How can a nanobody grip a site where a carboxylate and an arginine lie among flexible loops bearing methionine, tyrosine and tryptophan? Charged groups need polar partners to replace the water they lose, while nonpolar side chains need close cover. This is the problem posed by ImmR, an HTH-type transcriptional regulator from Bacillota.

Target sequence: MNQETIGKFIAACRKDKELTQTQLAEKLNITNRAVSKWETGKSIPDASIMLDFCKILGISVNELLSGERIAMENYQKKQKKILWNCSKKQIKPKKA

Starting nanobody: QVQLQESGGGLVQPGSSLRLSCAASGFDFNNYDMHWVRQAPGKGPEWVSSITGYGSITWYATSVKGRFSISRDNPSKTLYLQMNSLRPEDSAVYYCARKDPSSYSLGLDDLDYRGQGTQVTVSS

Predicted complex (target, then binder):
């Protein structure tokens, strides 16, 4: 059950990167049969390739293991304390 | 130069709909996850919704799920937020934002650019 959800999520993430199963397999130096098994819920990616796999798909390991994209946290630390309305870059004015 | 510009806000009654737009330029729009974040007066920013670069996956804050719909049109480099069944608690400045692709974190700190925002006010 969780592997089916993860498999569908992998397929969606891969397609959003415009990668075929073969192209994803090539980037990871594995067979396309392994990718097919993941996407059909018959296995999950090995721990040994999991970070590279998530990097290629633009997801976190937590998102992969959940089988879904995760809500953004509003994270505030003293050294990272930034007021949202003042803290993010805006487009530089053209007058400069 | 990255530019993001929101539009479509306004003053509406509860139960109304609005569609926000965000015009993007200065970057390869298709390669970036895009996000809506809102901020009410006196409150911290609140993540609303996100969409992947080619739109294969959308996801929503619990407070808006079922009422709001995020979408994008990559040829016109435009991000949208359809807001239905609006409530007074939806009143805020709405920002579109781009995720820093080099960040693996899941926080608002991972958004590297945003626009000036568009005001949405829902009141009787």
């Amino acid at each position: 059950m969780n592997q089916e959800t993860i498999g569908k999520f992998i397929a969606a993430c891969r397609k959003d990167k415009e990668l075929t199963q073969t192209q994803l397999a090539e980037k990871l130096n594995i067979t396309n049969r392994a990718v097919s098994k993941w996407e059909t819920g018959k296995s999950i990616p090995d721990a040994s390739i999991m970070l590279d796999f998530c990097k290629i798909l633009g997801i976190s390991v937590n998102e992969l293991l959940s089988g879904e994209r995760i809500a953004m946290e509003n994270y505030q630390k003293k050294q990272k304390k930034i007021l949202w309305n003042c803290s993010k870059k805006q487009i530089k004015p053209k007058k400069a | 130069q990255v530019q993001l510009q929101e539009s479509g806000g306004g003053l509406v009654q509860p139960g109304s709909s609005l569609r926000l737009s965000c015009a993007a330029s200065g970057f390869d729009f298709n390669n970036y996850d895009m996000h809506w974040v809102r901020q009410a007066p006196g409150k911290g920013p609140e993540w609303v919704s996100s969409i992947t670069g080619y739109g294969s996956i959308t996801w929503y804050a619990t407070s808006v799920k079922g009422r709001f719909s995020i979408s994008r049109d990559n040829p016109s480099k435009t991000l949208y937020l359809q807001m239905n069944s609006l409530r007074p608690e939806d009143s805020a400045v709405y920002y579109c934002a781009r995720k820093d692709p080099s960040s693996y974190s899941l926080g608002l700190d991972d958004l590297d650019y945003r626009g000036q925002g568009t005001q949405v006010t829902v009141s009787s």

All structures and outcomes here are computed predictions, plausible but untested by experiment. Numbering is sequential along each chain and follows no antibody scheme. Mutations are always in the binder, and each variant is made from, and compared with, the best design so far.

## Asp112Trp

Asp112 in CDR3 only grazes target Lys89. What does the much bulkier Asp112Trp do?

Prediction: The mutation is expected to hurt and is set aside. The variant cannot be placed reliably on the target, so the contacts offer no explanation.

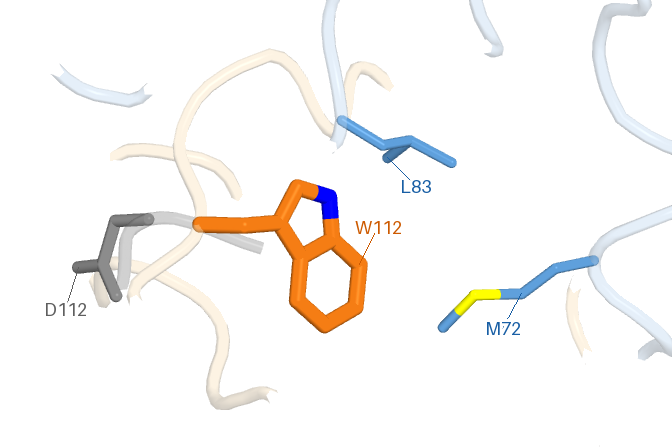
Asp112Trp is shown with target Met72 and Leu83, the old side chain in gray, the new in orange and target residues in blue. The close-ups each come from a single predicted structure, whose polar contacts are dashed; the discussion ignores those that don't recur across predictions.

## Ser56Leu and Asp110Ala

Ser56 in CDR2 rests against target Asp16 and hydrogen-bonds to it through both backbone and side chain, while Asp110 in CDR3 has no steady partner. How does Ser56Leu with Asp110Ala fare?

Prediction: The pair is predicted to strengthen binding, and both are carried forward. Leu56 keeps the backbone bond and lies against target Lys15 and Asp16, while Ala110 brushes target Met72. Wider packing may outweigh the lost hydroxyl, but neither mutation is tested alone.

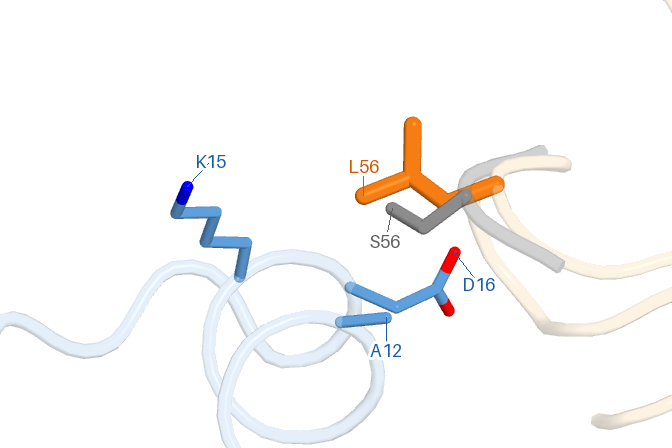
Ser56Leu is shown with target Ala12, Lys15 and Asp16.

## Trp59Gln

Trp59 in CDR2 lies against target Arg69 and hydrogen-bonds to the backbone of target Ile70. What follows from Trp59Gln?

Prediction: Predicted affinity is far lower, and Trp59 stays. No dependable bound arrangement emerges. Glutamine can donate a hydrogen bond, but probably cannot replace the broad indole face against the arginine.

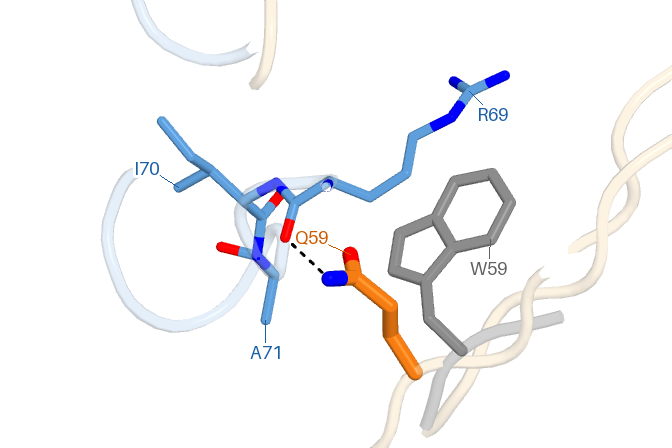
Trp59Gln is shown with target Arg69, Ile70 and Ala71.

## Tyr54Phe and Trp59Asn

Tyr54 in CDR2 touches target Asp16 and Glu18, hydrogen-bonding to both, while Trp59 meets target Arg69 and Ile70. What happens with Tyr54Phe and Trp59Asn together?

Prediction: The combination is predicted to be very damaging and is dropped. Its placement on the target is uncertain. A hydroxyl and an indole disappear at once, and this variant cannot separate their effects.

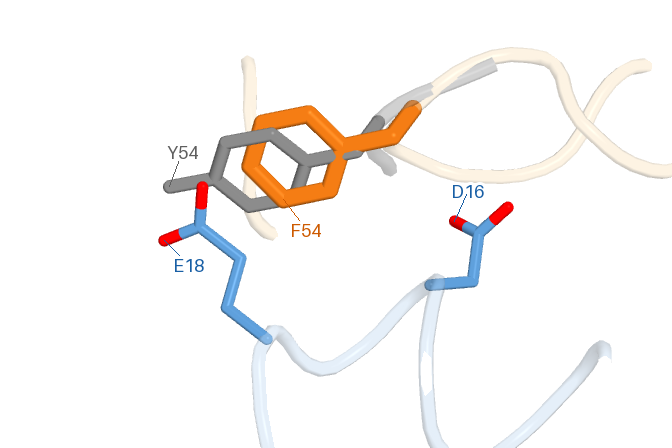
Tyr54Phe is shown with target Asp16 and Glu18.

## Gly107Asn

Gly107 in CDR3 makes only glancing contact with target Met72 and Glu73. What comes of adding an amide side chain with Gly107Asn?

Prediction: This variant is predicted to bind more tightly and becomes the best design so far. Asn107 merely skims target Met72 and Tyr75. Elsewhere, binder Gln1 now touches target Ile91, and the backbone of binder Leu4 hydrogen-bonds to target Gln90. The local contacts explain little, so the benefit may be indirect.

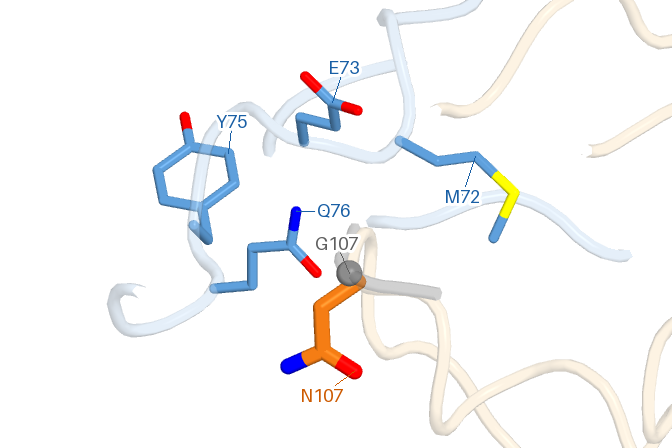
Gly107Asn is shown with target Met72, Glu73, Tyr75 and Gln76.

## Gly55His and Leu56Val

In CDR2, Gly55 and Leu56 both offer backbone hydrogen bonds to target Asp16, and Leu56 also leans on target Lys15 and Asp16. How does the loop take Gly55His with Leu56Val?

Prediction: The pair is expected to hurt greatly and is not kept. Both backbone bonds survive, but Val56 touches target Ala12 in place of Lys15. Binder Ile57 and Arg114 gain contacts with target Arg69 and Asn85, respectively. Replacing glycine or adding a beta-branched residue may strain the loop, though the contacts do not settle it.

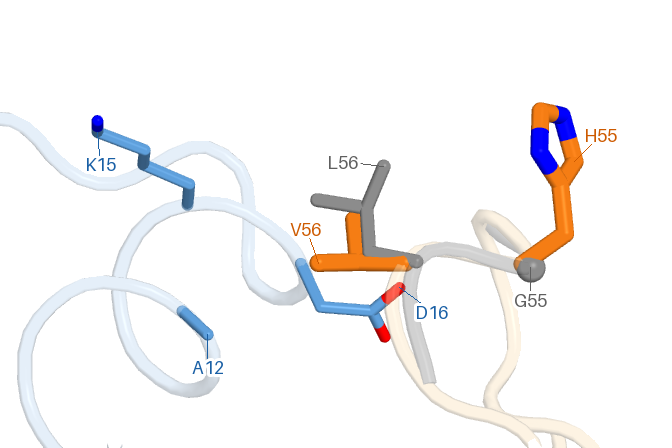
Leu56Val and Gly55His are shown with target Ala12, Lys15 and Asp16.

## Ile57Arg and Trp59Asn

Ile57 in CDR2 sits on Phe9, Ala12 and Cys13 of a target helix, and Trp59 engages target Arg69 and Ile70. What is the effect of Ile57Arg with Trp59Asn?

Prediction: The variant is predicted to bind far more weakly, so both old residues remain. No convincing complex forms in the model. A charge on that nonpolar patch could be costly, but losing the indole might suffice.

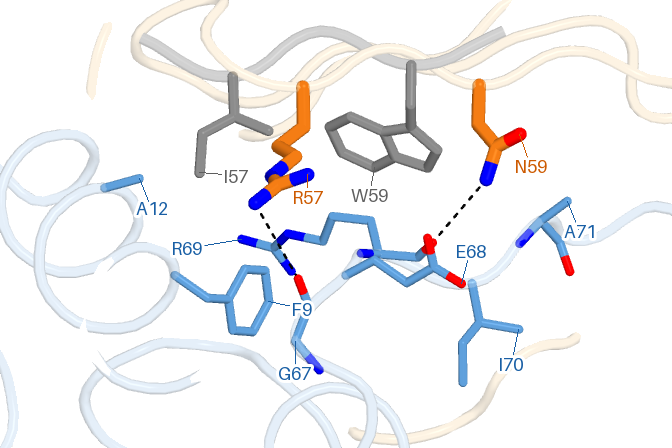
Ile57Arg and Trp59Asn are shown with target Phe9, Ala12 and Gly67 through Ala71.

## His35Gln

His35 in CDR1 presses against target Met72. How does His35Gln, another polar residue, compare?

Prediction: It is predicted to weaken binding sharply, and His35 is retained. The binder finds no well-defined position. A flat ring may support the methionine in a way that a flexible amide cannot.

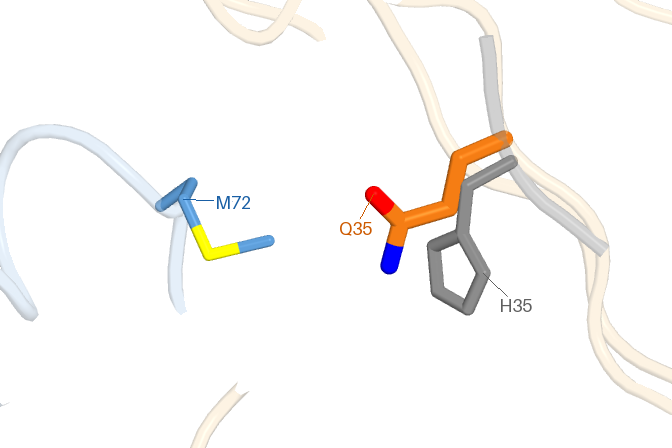
His35Gln is shown with target Met72.

## Tyr54Gly

Tyr54 lies against target Asp16 and Glu18, bonding to the first through its backbone and the second through its side chain. What happens when Tyr54Gly removes that side chain?

Prediction: The mutation is predicted to be advantageous and is carried forward. Gly54 keeps the backbone bond to target Asp16 and gives up Glu18. Binder Ala97 gains contact with target Trp84, while binder Leu106 leaves target Ile70. Glycine may let CDR2 turn more easily around the aspartate, which would make the tyrosine's contacts dispensable.

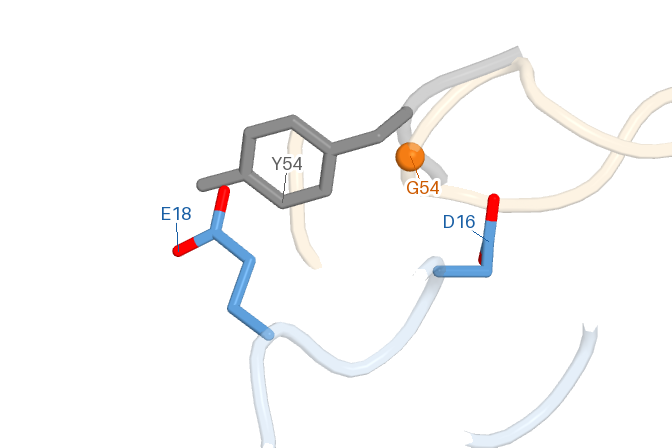
Tyr54Gly is shown with target Asp16 and Glu18.

## Leu108Thr

Leu108 in CDR3 rests on target Tyr75. What does the smaller, more polar Leu108Thr do?

Prediction: Predicted affinity is lower, so Leu108 stays. The binder shifts, leaving Thr108 just in reach of target Gln79. Contacts with target Asp16, Asn74 and Trp84 are lost, and binder Lys99 nears the like-charged target Arg69, although binder Asp109 picks up target Met72. Leucine on the aromatic ring probably helps set the binder's orientation.

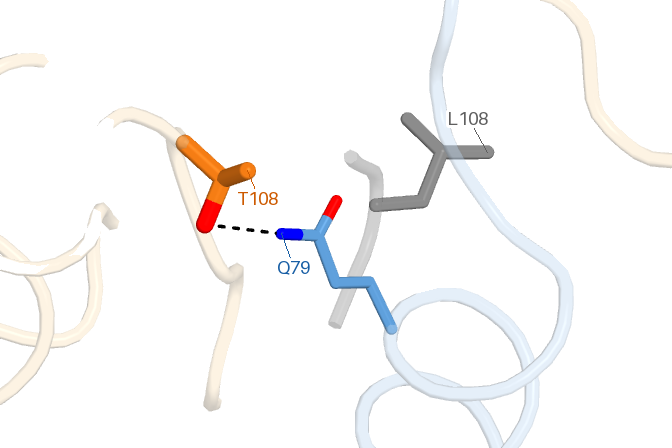
Leu108Thr is shown with target Gln79, the old binder laid onto the new pose.

## Gly53Asp

Gly53 in CDR2 lightly touches target Asp16. How does a carboxylate fare here, with Gly53Asp?

Prediction: It is predicted to be highly damaging and is discarded. Asp53 forms a salt bridge with target Lys17 but sits close to target Asp16, and binder Arg114 loses its hydrogen bond to the backbone of target Trp84. Repulsion between the aspartates, perhaps with lost backbone freedom, seems to outweigh the new bridge.

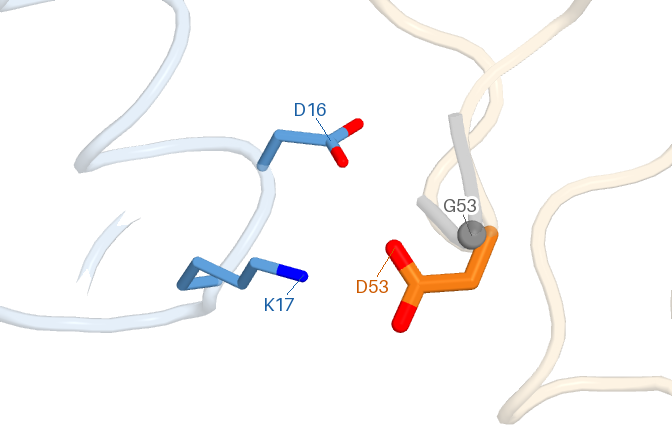
Gly53Asp is shown with target Asp16 and Lys17.

## Trp59Asn

Trp59 still covers target Arg69 and bonds to the backbone of target Ile70. What does Trp59Asn do by itself?

Prediction: Much weaker binding is predicted, and the tryptophan is kept. Asn59 hydrogen-bonds to the backbone of target Arg69 instead. Binder Ile57 gains contact with that arginine, while binder Thr52 and Asn107 lose their packing against target Asp16 and Glu73, respectively. As with glutamine, an amide appears a poor substitute for the ring. This mutation could account for both earlier pairs containing it, leaving Tyr54Phe and Ile57Arg unresolved.

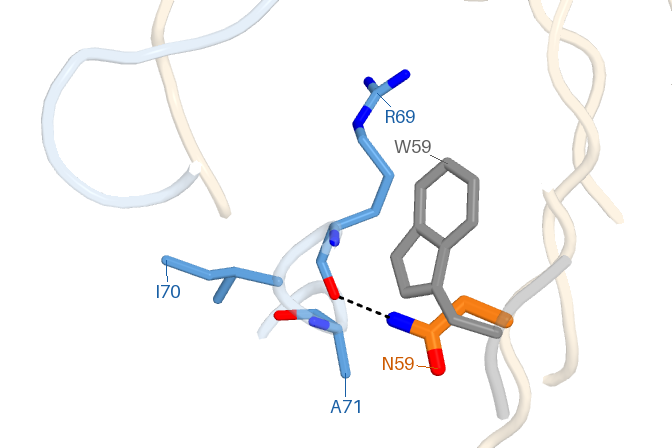
Trp59Asn is shown with target Arg69, Ile70 and Ala71.

## Leu108Pro and Asp109Ala

Leu108 and Asp109 in CDR3 both lie against target Tyr75, and Asp109 also hydrogen-bonds to it. What results from Leu108Pro with Asp109Ala?

Prediction: These mutations are expected to hurt, and neither is adopted. Both new residues still touch target Tyr75, but the hydrogen bond is gone and the binder shifts. Binder Thr62 gains a bond to target Glu73, while binder Trp47 and Leu106 lose backbone bonds to target Asn74 and Glu73, respectively. Proline's rigidity or the missing carboxylate could be responsible.

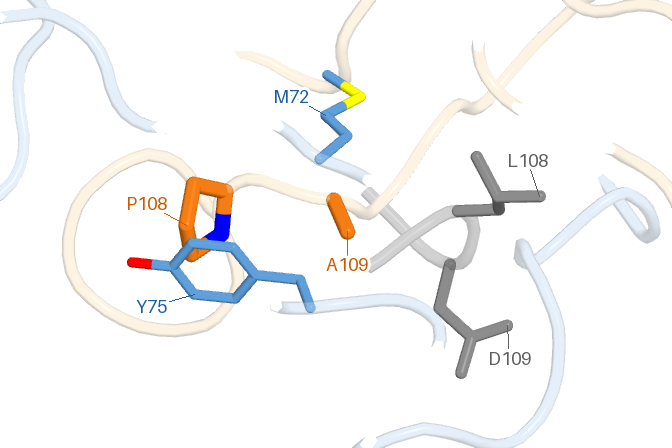
Leu108Pro and Asp109Ala are shown with target Met72 and Tyr75, the old binder laid onto the new pose.

## Gly55Pro and Leu111Tyr

The backbone of Gly55 bonds to target Asp16, and Leu111 in CDR3 nestles against target Met72 and Trp84. How does Gly55Pro with Leu111Tyr compare?

Prediction: Predicted affinity is much lower, and the pair is rejected. The model yields no trustworthy complex. Proline lacks the backbone NH needed to donate a hydrogen bond, and tyrosine may crowd a nonpolar space, so either could contribute.

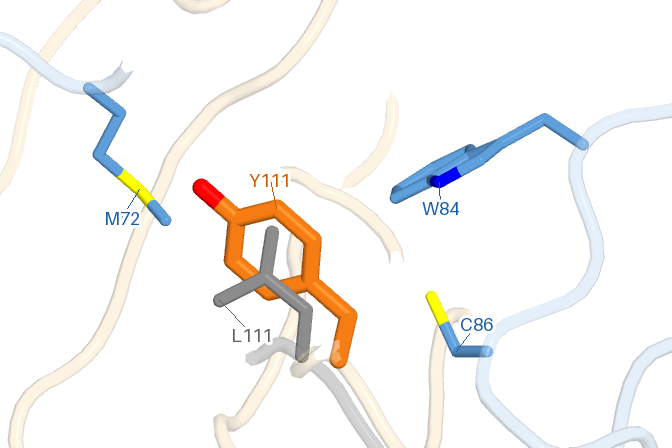
Leu111Tyr is shown with target Met72, Trp84 and Cys86, the variant laid onto the earlier design's pose.

## Leu108Lys

Leu108 sits against target Tyr75. What about the long, positively charged side chain of Leu108Lys?

Prediction: This variant is predicted to bind more weakly and is set aside. Lys108 scarcely reaches the tyrosine, and the binder shifts, shedding contacts with target Asp16, Asn74 and Trp84 as binder Lys99 approaches target Arg69. The resemblance to Leu108Thr suggests that losing leucine's nonpolar bulk is the common cause.

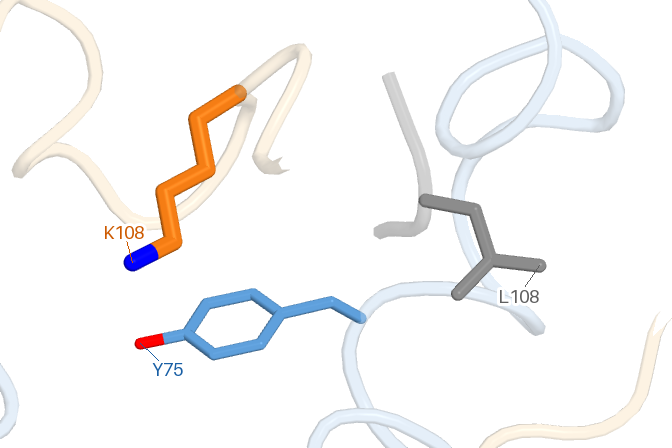
Leu108Lys is shown with target Tyr75, the old binder laid onto the new pose.

## Ser50Phe

Ser50 in CDR2 makes faint contact with target Met72. What happens when Ser50Phe offers the methionine an aromatic ring?

Prediction: The mutation is expected to hurt severely, so Ser50 remains. How the variant would sit on the target is unclear. There may be no room for another ring among binder His35, Trp47 and Trp59.

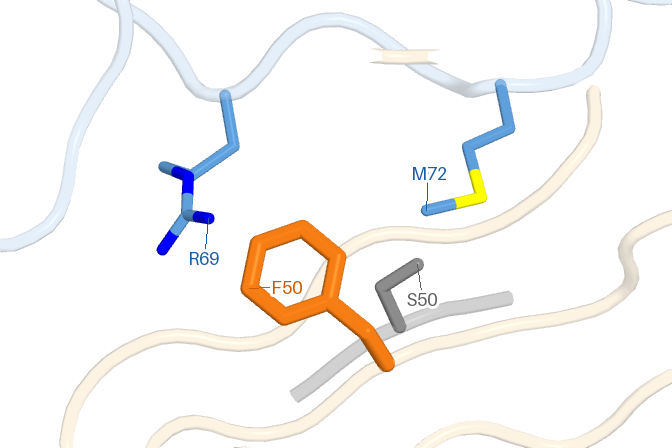
Ser50Phe is shown with target Arg69 and Met72.

## Asp33Ala

Asp33 in CDR1 forms a salt bridge with target Arg69. What does Asp33Ala do?

Prediction: It is predicted to weaken binding greatly, and Asp33 stays. No reliable binding geometry is found. Alanine presumably leaves the arginine at the interface without its countercharge.

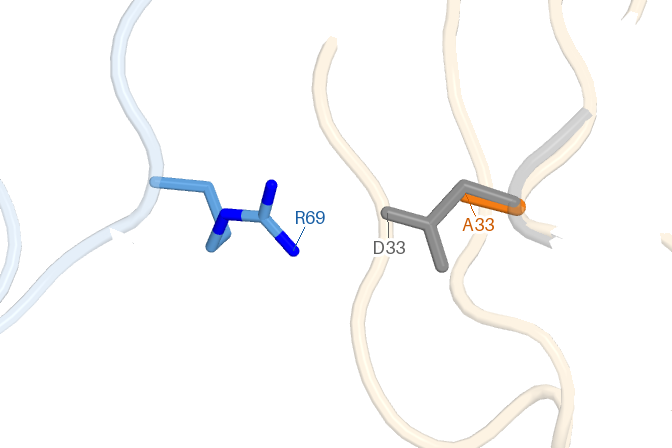
Asp33Ala is shown with target Arg69, the variant laid onto the earlier design's pose.

## What does this target want from a binder?

The best design overall carries Tyr54Gly, Ser56Leu, Gly107Asn and Asp110Ala. It is predicted to bind far more tightly than the start, with moderate confidence in the modelled interface.

Final nanobody: QVQLQESGGGLVQPGSSLRLSCAASGFDFNNYDMHWVRQAPGKGPEWVSSITGGGLITWYATSVKGRFSISRDNPSKTLYLQMNSLRPEDSAVYYCARKDPSSYSLNLDALDYRGQGTQVTVSS

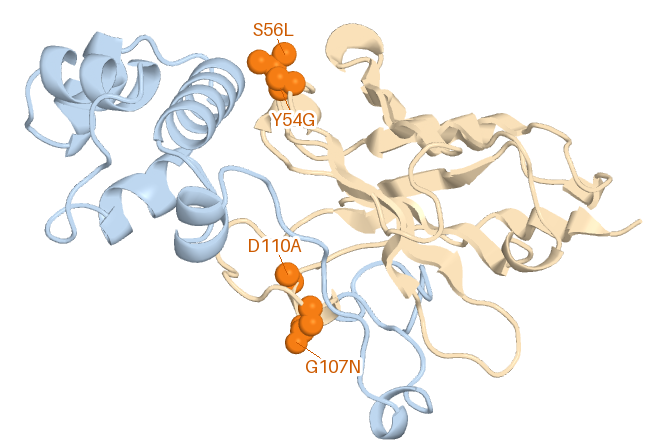
The final complex is shown with the target in pale blue, the binder in pale orange and side chains that differ from the start as orange spheres.

Around target Arg69, the predictions favor a carboxylate at binder position 33 and tryptophan at 59. Beside target Met72, they favor histidine at 35 and a small residue at 50. Target Asp16 is best met by hydrogen bonds from binder Thr52 and the backbone of a glycine-rich CDR2, followed by nonpolar Leu56 and Ile57 against the helix.

Target Tyr75 suits a leucine at binder position 108, with Asn107 favored next to it and Asp109 supplying a hydrogen bond. Target Trp84 is enclosed by binder Val37, Pro45, Tyr95, Ala97, Leu111 and Arg114, although no variant tests these singly.

The predictions argue against a negative charge at binder position 53, amides at 35 or 59, a bulky ring at 50 and polar replacements at 108. Replacing Gly55 also looks risky, though it is changed only alongside other mutations.